Q: The target is a lipocalin-like domain-containing protein from Bacteroidota.

Target sequence: MKKLILPILLLAFTLSGCYYDDGPVISLRTPEARLVNKWKYQKFTQNGMDITSTYAHSWAEFKKDKNASFYDDATDYSYYGTWEFSDDFKTLYIDYIDDSSNVWSVDYTILKLRNKEIWMTTDMGSVTQRIELVEY

Starting minibinder: MERSDQEELVKEVLSNEKIRKKIKEMIESLGYEGEVKLFVLKEGDYYFIIISFKKNGKFYRVILKAKKN

Co-folded model of the target and the binder:
């Protein structure tokens, strides 16, 4: 009994120290701490059509004070606003503030949130956009 | 992608009946009837038309890929 338990315990211990790429990495950082970074667009699709080239030099930056900024290279324009998570961290709310102080929002569904990688979607009915961000 | 004189590029896109129809169909499929901002990029034989509008407190930015001919 002891000899069988010891080899199994050692194997389980060594396997428990490894995480698969498709699973969560063990991290002590909060979702907010993971989001706070500058991001570039690795992949951007709209209804399956790859439109990453229109975002090739664009970026998104999320700050600890809840401010967000976005550079749209295609139009050479910067957007400013705020970010907030839903209570379960499955939705990221972005509120854009225009030149007239009006607030306009976009909701993203988070598919993956890691220290250097974010996958998210936004669904507008007939149009779905899927975004893969990587650290800048 | 070429993004020079936007006034000229937008006129070029809107002068093409096939492309105008596709823009209208895209906007209508999103449940929107009204003014939109257009931004046009050229690449090869294609336009990439960035369509943006605001509806019911939400911001929409979608892209239409359309062939020039």
């Amino acid at each position: 009994m002891k000899k069988l338990i010891l080899p199994i315990l050692l194997l389980a211990f060594t396997l428990s120290g490894c995480y698969y790429d498709d699973g969560p990495v063990i991290s002590l950082r909060t979702p907010e701490a993971r989001l706070v970074n500058k991001w570039k667009y690795q992949k951007f699709t709209q209804n399956g059509m790859d439109i990453t080239s229109t975002y090739a030099h664009s970026w998104a930056e999320f700050k600890k004070d809840k401010n967000a900024s976005f550079y749209d290279d295609a139009t050479d324009y910067s957007y400013y606003g705020t970010w907030e998570f839903s209570d379960d961290f499955k939705t990221l709310y972005i509120d854009y503030i225009d030149d007239s102080s009006n607030v306009w929002s976009v909701d993203y569904t988070i598919l993956k949130l890691r220290n250097k990688e974010i996958w998210m979607t936004t669904d507008m009915g007939s149009v779905t956009q899927r975004i893969e961000l990587v650290e800048y | 992608m070429e993004r020079s004189d936007q006034e000229e590029l937008v006129k070029e896109v809107l002068s093409n009946e096939k492309i105008r129809k596709k823009i209208k169909e895209m906007i209508e499929s999103l449940g929107y009837e009204g003014e939109v901002k257009l931004f046009v990029l050229k690449e090869g034989d294609y336009y990439f038309i960035i369509i943006s509008f605001k509806k019911n407190g939400k911001f929409y930015r979608v892209i239409l890929k359309a062939k020039k001919n």

All structures and binding outcomes here are computed predictions, not measurements.

What happens with the binder swaps Leu30Tyr and Phe48Leu together?

A: The pair is predicted to impair binding greatly. In the starting design, Leu30 on helix 2 rests against target Met124 and Val127, while Phe48 on strand 2 meets target Thr54. The variant has no reliable placement, so neither swap can be singled out. The starting design remains the baseline.

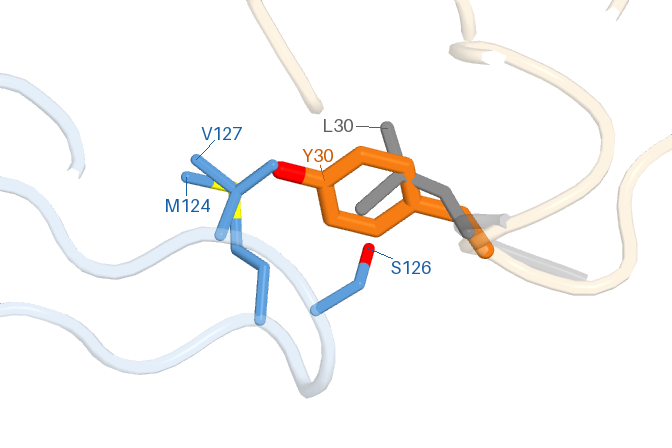
Leu30Tyr is overlaid on the earlier pose, with the old side chain gray, the new one orange, and target Met124, Ser126 and Val127 blue. Only one of the repeated predictions is pictured each time, with dashes for its possible hydrogen bonds; the description keeps to bonds found in a majority of the models.

Q: What about Arg61Gln, on the binder's strand 3?

A: This is a far poorer predicted binder. Arg61 forms a salt bridge with target Asp72, lies against and hydrogen-bonds to target Tyr55, and bonds through its backbone to target Gln129. Shorter, neutral glutamine cannot supply the charge pairing, a plausible cause, though its own contacts are uncertain.

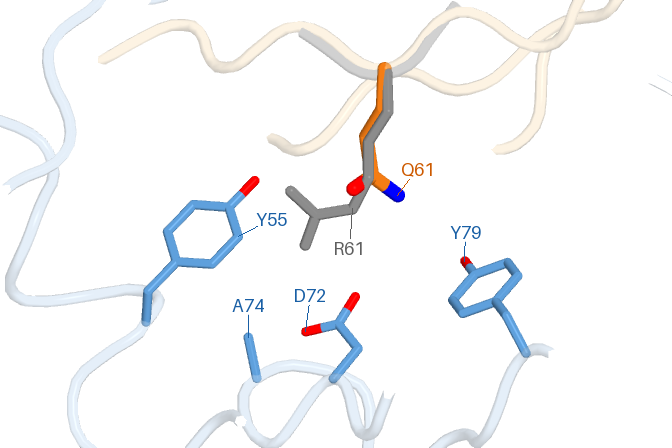
Arg61Gln is overlaid on the earlier pose beside target Tyr55, Asp72, Ala74 and Tyr79.

Q: How does Ser29Gly fare in helix 2?

A: It is predicted to be deleterious. Binder Ser29 hydrogen-bonds to target Ser126 through both backbone and side chain. Glycine removes the hydroxyl and may loosen the helix, but the variant yields no trustworthy pose to confirm this.

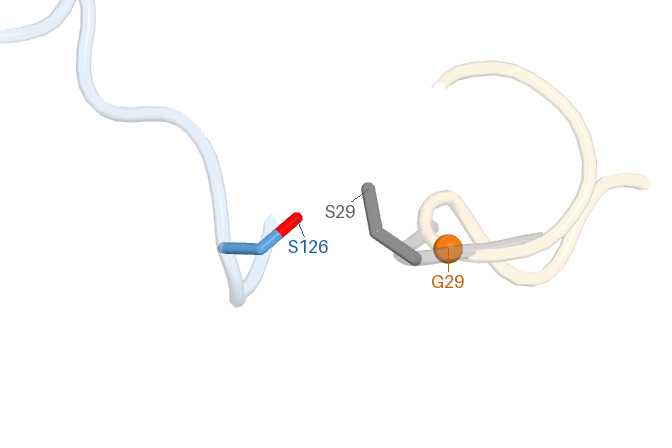
Ser29Gly is shown with target Ser126.

Q: And Leu30Gln combined with Lys58Asn?

A: That variant is expected to be a much weaker binder. It puts a polar amide where leucine meets target Met124 and Val127, and removes the strand 3 lysine that hydrogen-bonds to target Ser105 and pairs with target Asp107. Either loss could matter, and the new binding geometry is unresolved.

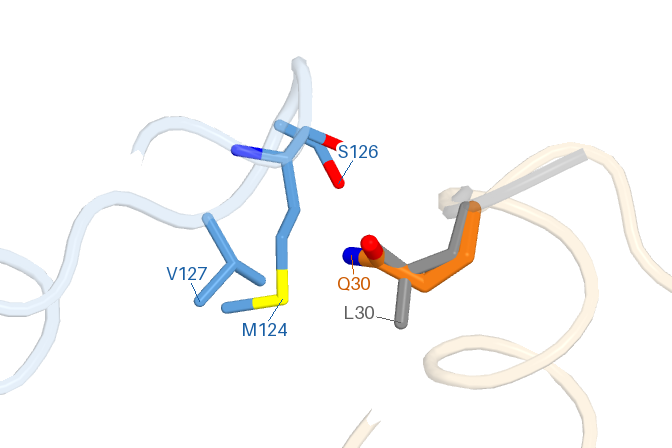
Leu30Gln is overlaid on the earlier pose near target Met124, Ser126 and Val127.

Q: What does Lys58Arg do?

A: It is predicted to improve binding and joins the baseline. The lysine's links to target Ser105 and Asp107 give way to a hydrogen bond with target Thr122 and packing against target Met124. Binder Gly57 also loses a backbone hydrogen bond to Ser105. Arginine's longer reach and broad, flat tip may suit the new site enough to outweigh those losses.

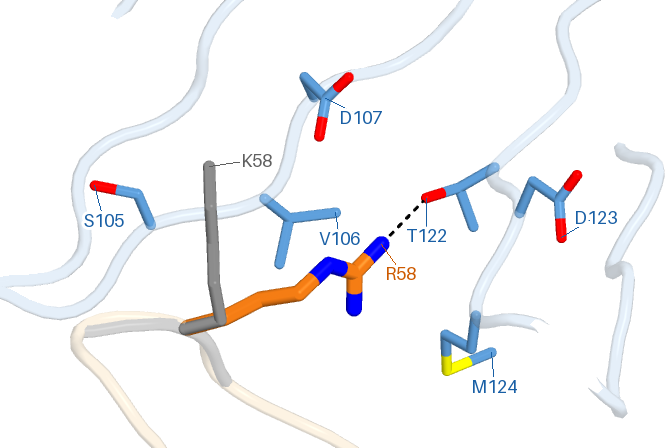
Lys58Arg is shown among target Ser105, Asp107, Thr122 and Met124.

Q: What comes of pairing Ser29Met with Lys54Gln?

A: The result is a poorer predicted binder. Met29 keeps the backbone bond to target Ser126 but replaces the side-chain bond with packing. On binder strand 2, Gln54 still leans on target Trp104 but lacks lysine's salt bridge to target Asp98. Each swap gives up a polar interaction, and this trial cannot separate their effects.

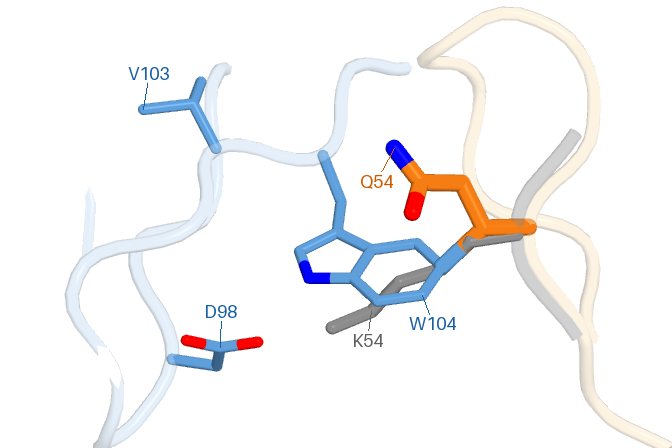
Lys54Gln is shown with target Asp98, Val103 and Trp104.

Q: How does Ile63Val, on strand 3, compare?

A: It gives a better predicted binder and is carried forward with Arg58. Valine preserves the backbone hydrogen bond to target Gln46 and the contact with target Ile51, and it also touches target Thr54. Binder Arg61 gains a hydrogen bond to the backbone of Thr54. The smaller branched side chain may let this strand settle closer.

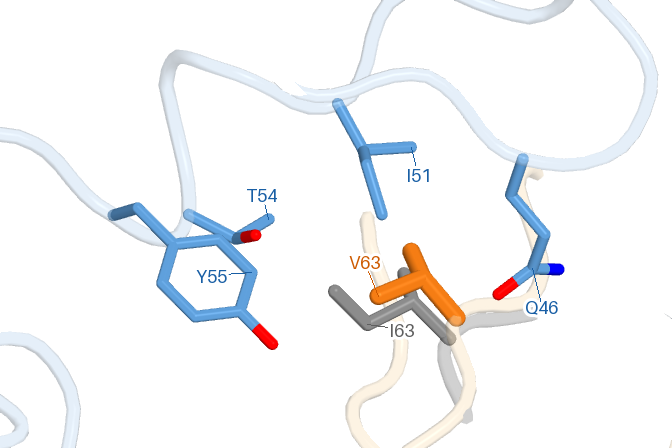
Ile63Val is shown among target Gln46, Ile51, Thr54 and Tyr55.

Q: What about valine in helix 2, with Leu30Val?

A: That swap is predicted to be strongly deleterious. Valine touches target Met124 and Val127 just as leucine does, so the contact partners do not explain the drop. Its shorter reach or lower preference for helices might be responsible.

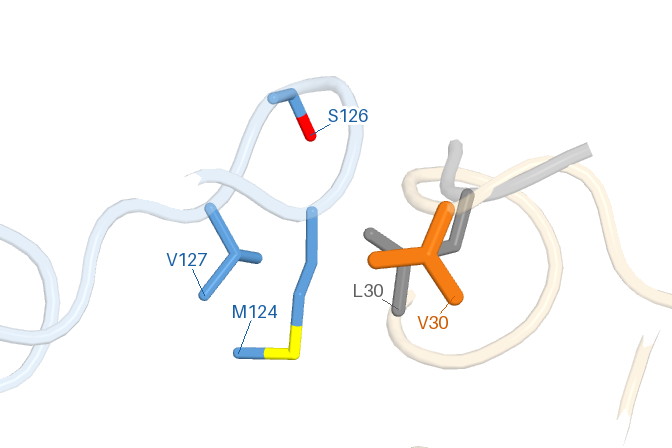
Leu30Val is shown beside target Met124, Ser126 and Val127.

Q: How does Arg61Gln behave on the current baseline?

A: It is again expected to be a far weaker binder. Glutamine keeps hydrogen bonds to target Tyr55 and Gln129, but loses the Asp72 salt bridge, the packing against Tyr55 and the bond to the Thr54 backbone. Binder Phe48 and Val63 also lose touch with target Thr54, suggesting that arginine holds the surrounding patch in place.

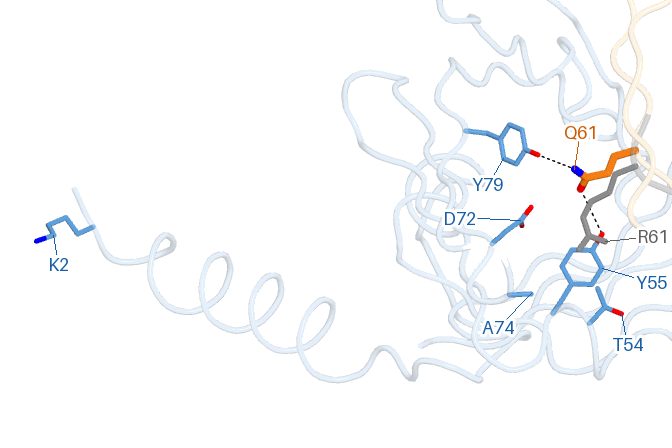
Arg61Gln is shown with target Thr54, Tyr55, Asp72 and Tyr79.

Q: And if Phe39His, on strand 1, accompanies Arg61Gln?

A: The combination is predicted to impair binding. Gln61 brings the same losses, while His39 keeps phenylalanine's contacts with target Ala74 and Thr75 and adds a hydrogen bond to the Ala74 backbone. The setback is smaller than with Arg61Gln alone, which suggests that histidine partly compensates. The baseline stays as it is.

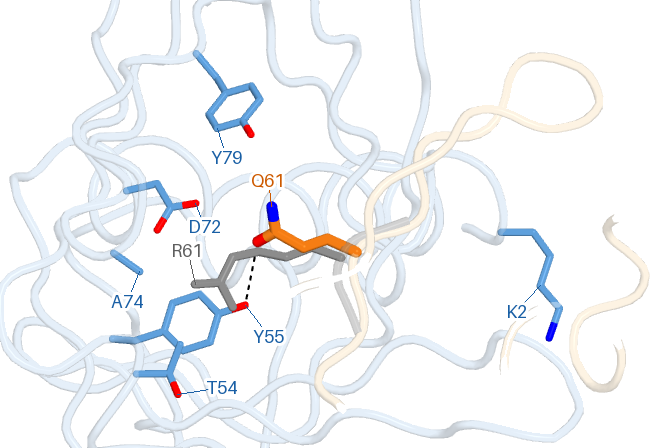
Arg61Gln in the paired variant is shown near target Thr54, Tyr55, Asp72 and Ala74.

Q: What is the effect of Phe59Asn?

A: It makes a much poorer predicted binder. Phe59, on strand 3, sets its ring against target Tyr79 and pairs its backbone with that of target Ser105. The variant cannot be placed with confidence. Asparagine could in principle keep the backbone pairing, so the missing ring is the likelier cause.

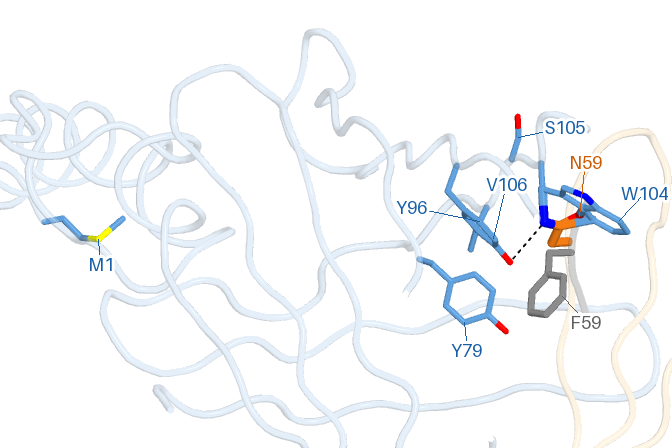
Phe59Asn is shown among target Tyr79, Tyr96, Ser105 and Val106.

Q: How does Lys54Ala turn out?

A: This variant is expected to be a weaker binder. Alanine still touches target Trp104, but the salt bridge to target Asp98 disappears. Contact with the tryptophan alone seems insufficient to replace the charge pair.

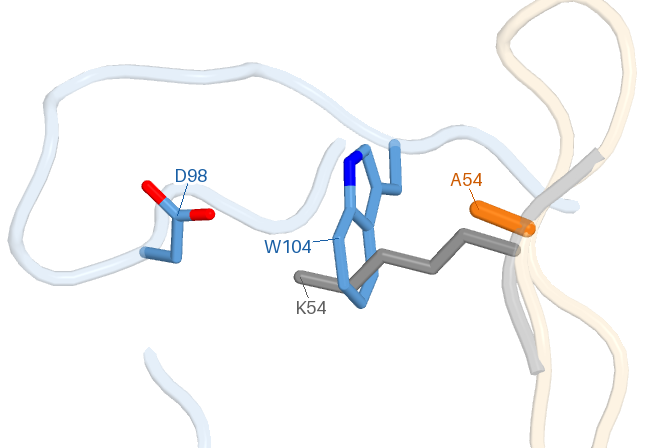
Lys54Ala is shown with target Asp98 and Trp104.

Q: What about Phe39Arg?

A: It is predicted to be roughly neutral and is not kept. Arginine hydrogen-bonds to the backbone of target Ala74 and stays against target Thr75, but gives up phenylalanine's packing with Ala74. The gain and loss may cancel.

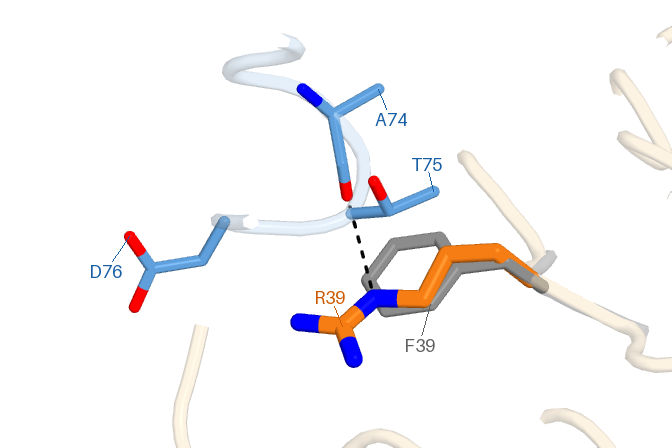
Phe39Arg is shown beside target Ala74, Thr75 and Asp76.

Q: What happens with Lys54Tyr?

A: The swap is predicted to be deleterious. Where lysine engages target Asp98 and Trp104, tyrosine finds no lasting contact. Glutamine, alanine and tyrosine all lack the salt bridge, which points to positive charge as the useful feature here.

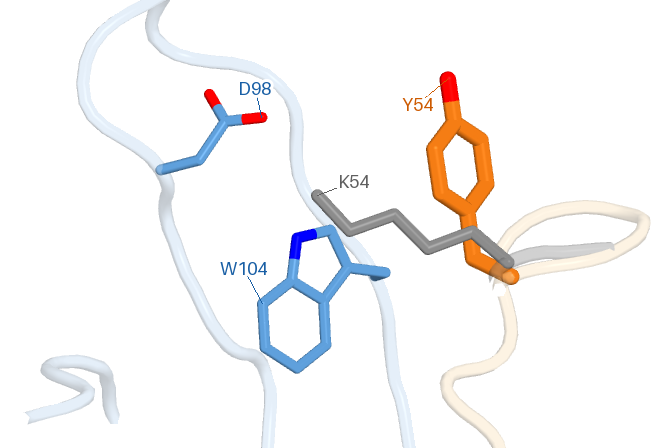
Lys54Tyr is shown near target Asp98 and Trp104.

Q: And Val63Met?

A: It yields a poorer predicted binder. Methionine retains valine's contacts with target Gln46, Ile51 and Thr54, but others fall away: binder Phe39 leaves target Ala74, and binder Phe48 and Arg61 lose their links to Thr54. The longer side chain may prop the sheet away from the target, consistent with valine also outperforming isoleucine.

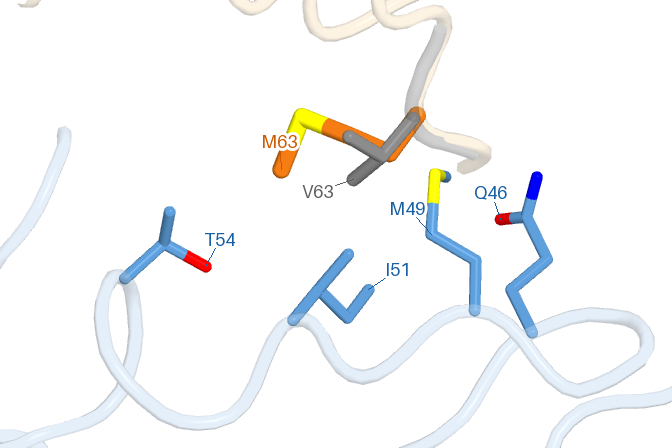
Val63Met is shown among target Gln46, Met49, Ile51 and Thr54.

Q: What do Val36Pro and Phe39His do together?

A: They are predicted to be beneficial, and both enter the baseline. His39 adds a hydrogen bond to the backbone of target Ala74 while keeping the ring contacts with Ala74 and Thr75. Binder position 36 lies in a loop and has no steady target contact before or after, though proline might stiffen that loop. The earlier histidine trial hints that His39 contributes, but neither swap appears alone on this baseline.

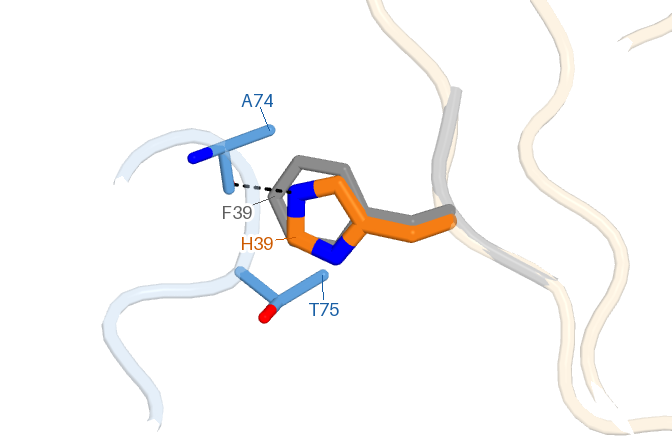
Phe39His is shown with target Ala74 and Thr75.

Q: How does Ser29Phe fare?

A: It is predicted to impair binding severely. Phenylalanine rests against target Ser126 without serine's hydrogen bonds, and binder Leu30 loses contact with target Met124 and Val127. A new hydrogen bond from binder Arg61 to target Thr54 does not make up for this. The bulky ring probably displaces this part of helix 2.

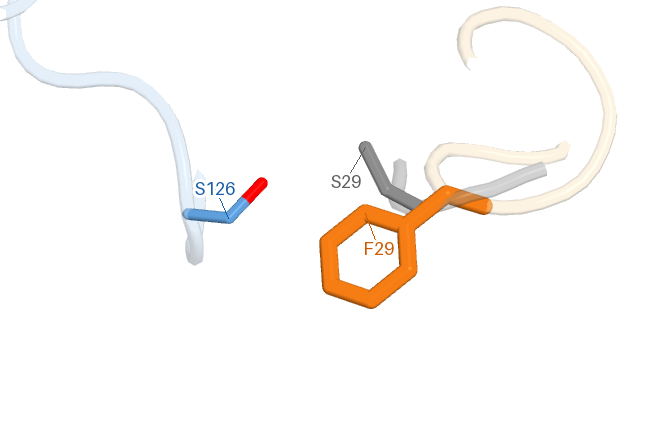
Ser29Phe is shown beside target Ser126.

Q: Which design is best overall?

A: The one carrying Val36Pro, Phe39His, Lys58Arg and Ile63Val. It is a far better predicted binder than the starting design, and its interface is modelled with confidence.

Final sequence: MERSDQEELVKEVLSNEKIRKKIKEMIESLGYEGEPKLHVLKEGDYYFIIISFKKNGRFYRVVLKAKKN

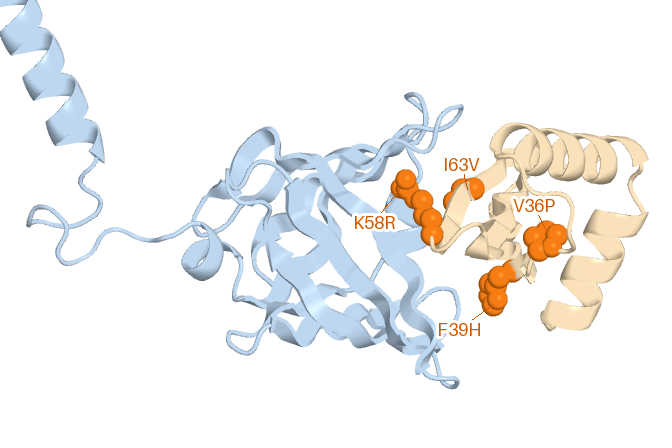
The final complex shows the target in pale blue and the binder in pale orange, with side chains that differ from the start as orange spheres.

Q: What does this target want from a binder?

A: The predictions favor an interface built around binder strand 3. Arg61 pairs with target Asp72 and lies against Tyr55, while aromatic Phe59 meets target Tyr79 and Tyr96 and pairs its backbone with Ser105. Arginine is preferred to lysine at binder position 58, where it finally bonds to target Thr122 and the Asp123 backbone. Compact valine suits position 63, beside target Ile51 and Thr54.

Around that strand, they favor a small hydrogen-bonding serine at binder position 29 for target Ser126, leucine at 30 for target Met124 and Val127, and positively charged lysine at 54 for target Asp98. Histidine at 39, in company with Pro36, offers both packing and a hydrogen bond to target Ala74.

They argue against removing the charge at binder positions 54 or 61, replacing the ring at 59 with a small polar group, shortening Leu30 to valine, lengthening the side chain at 63, or putting glycine or a bulky residue at 29.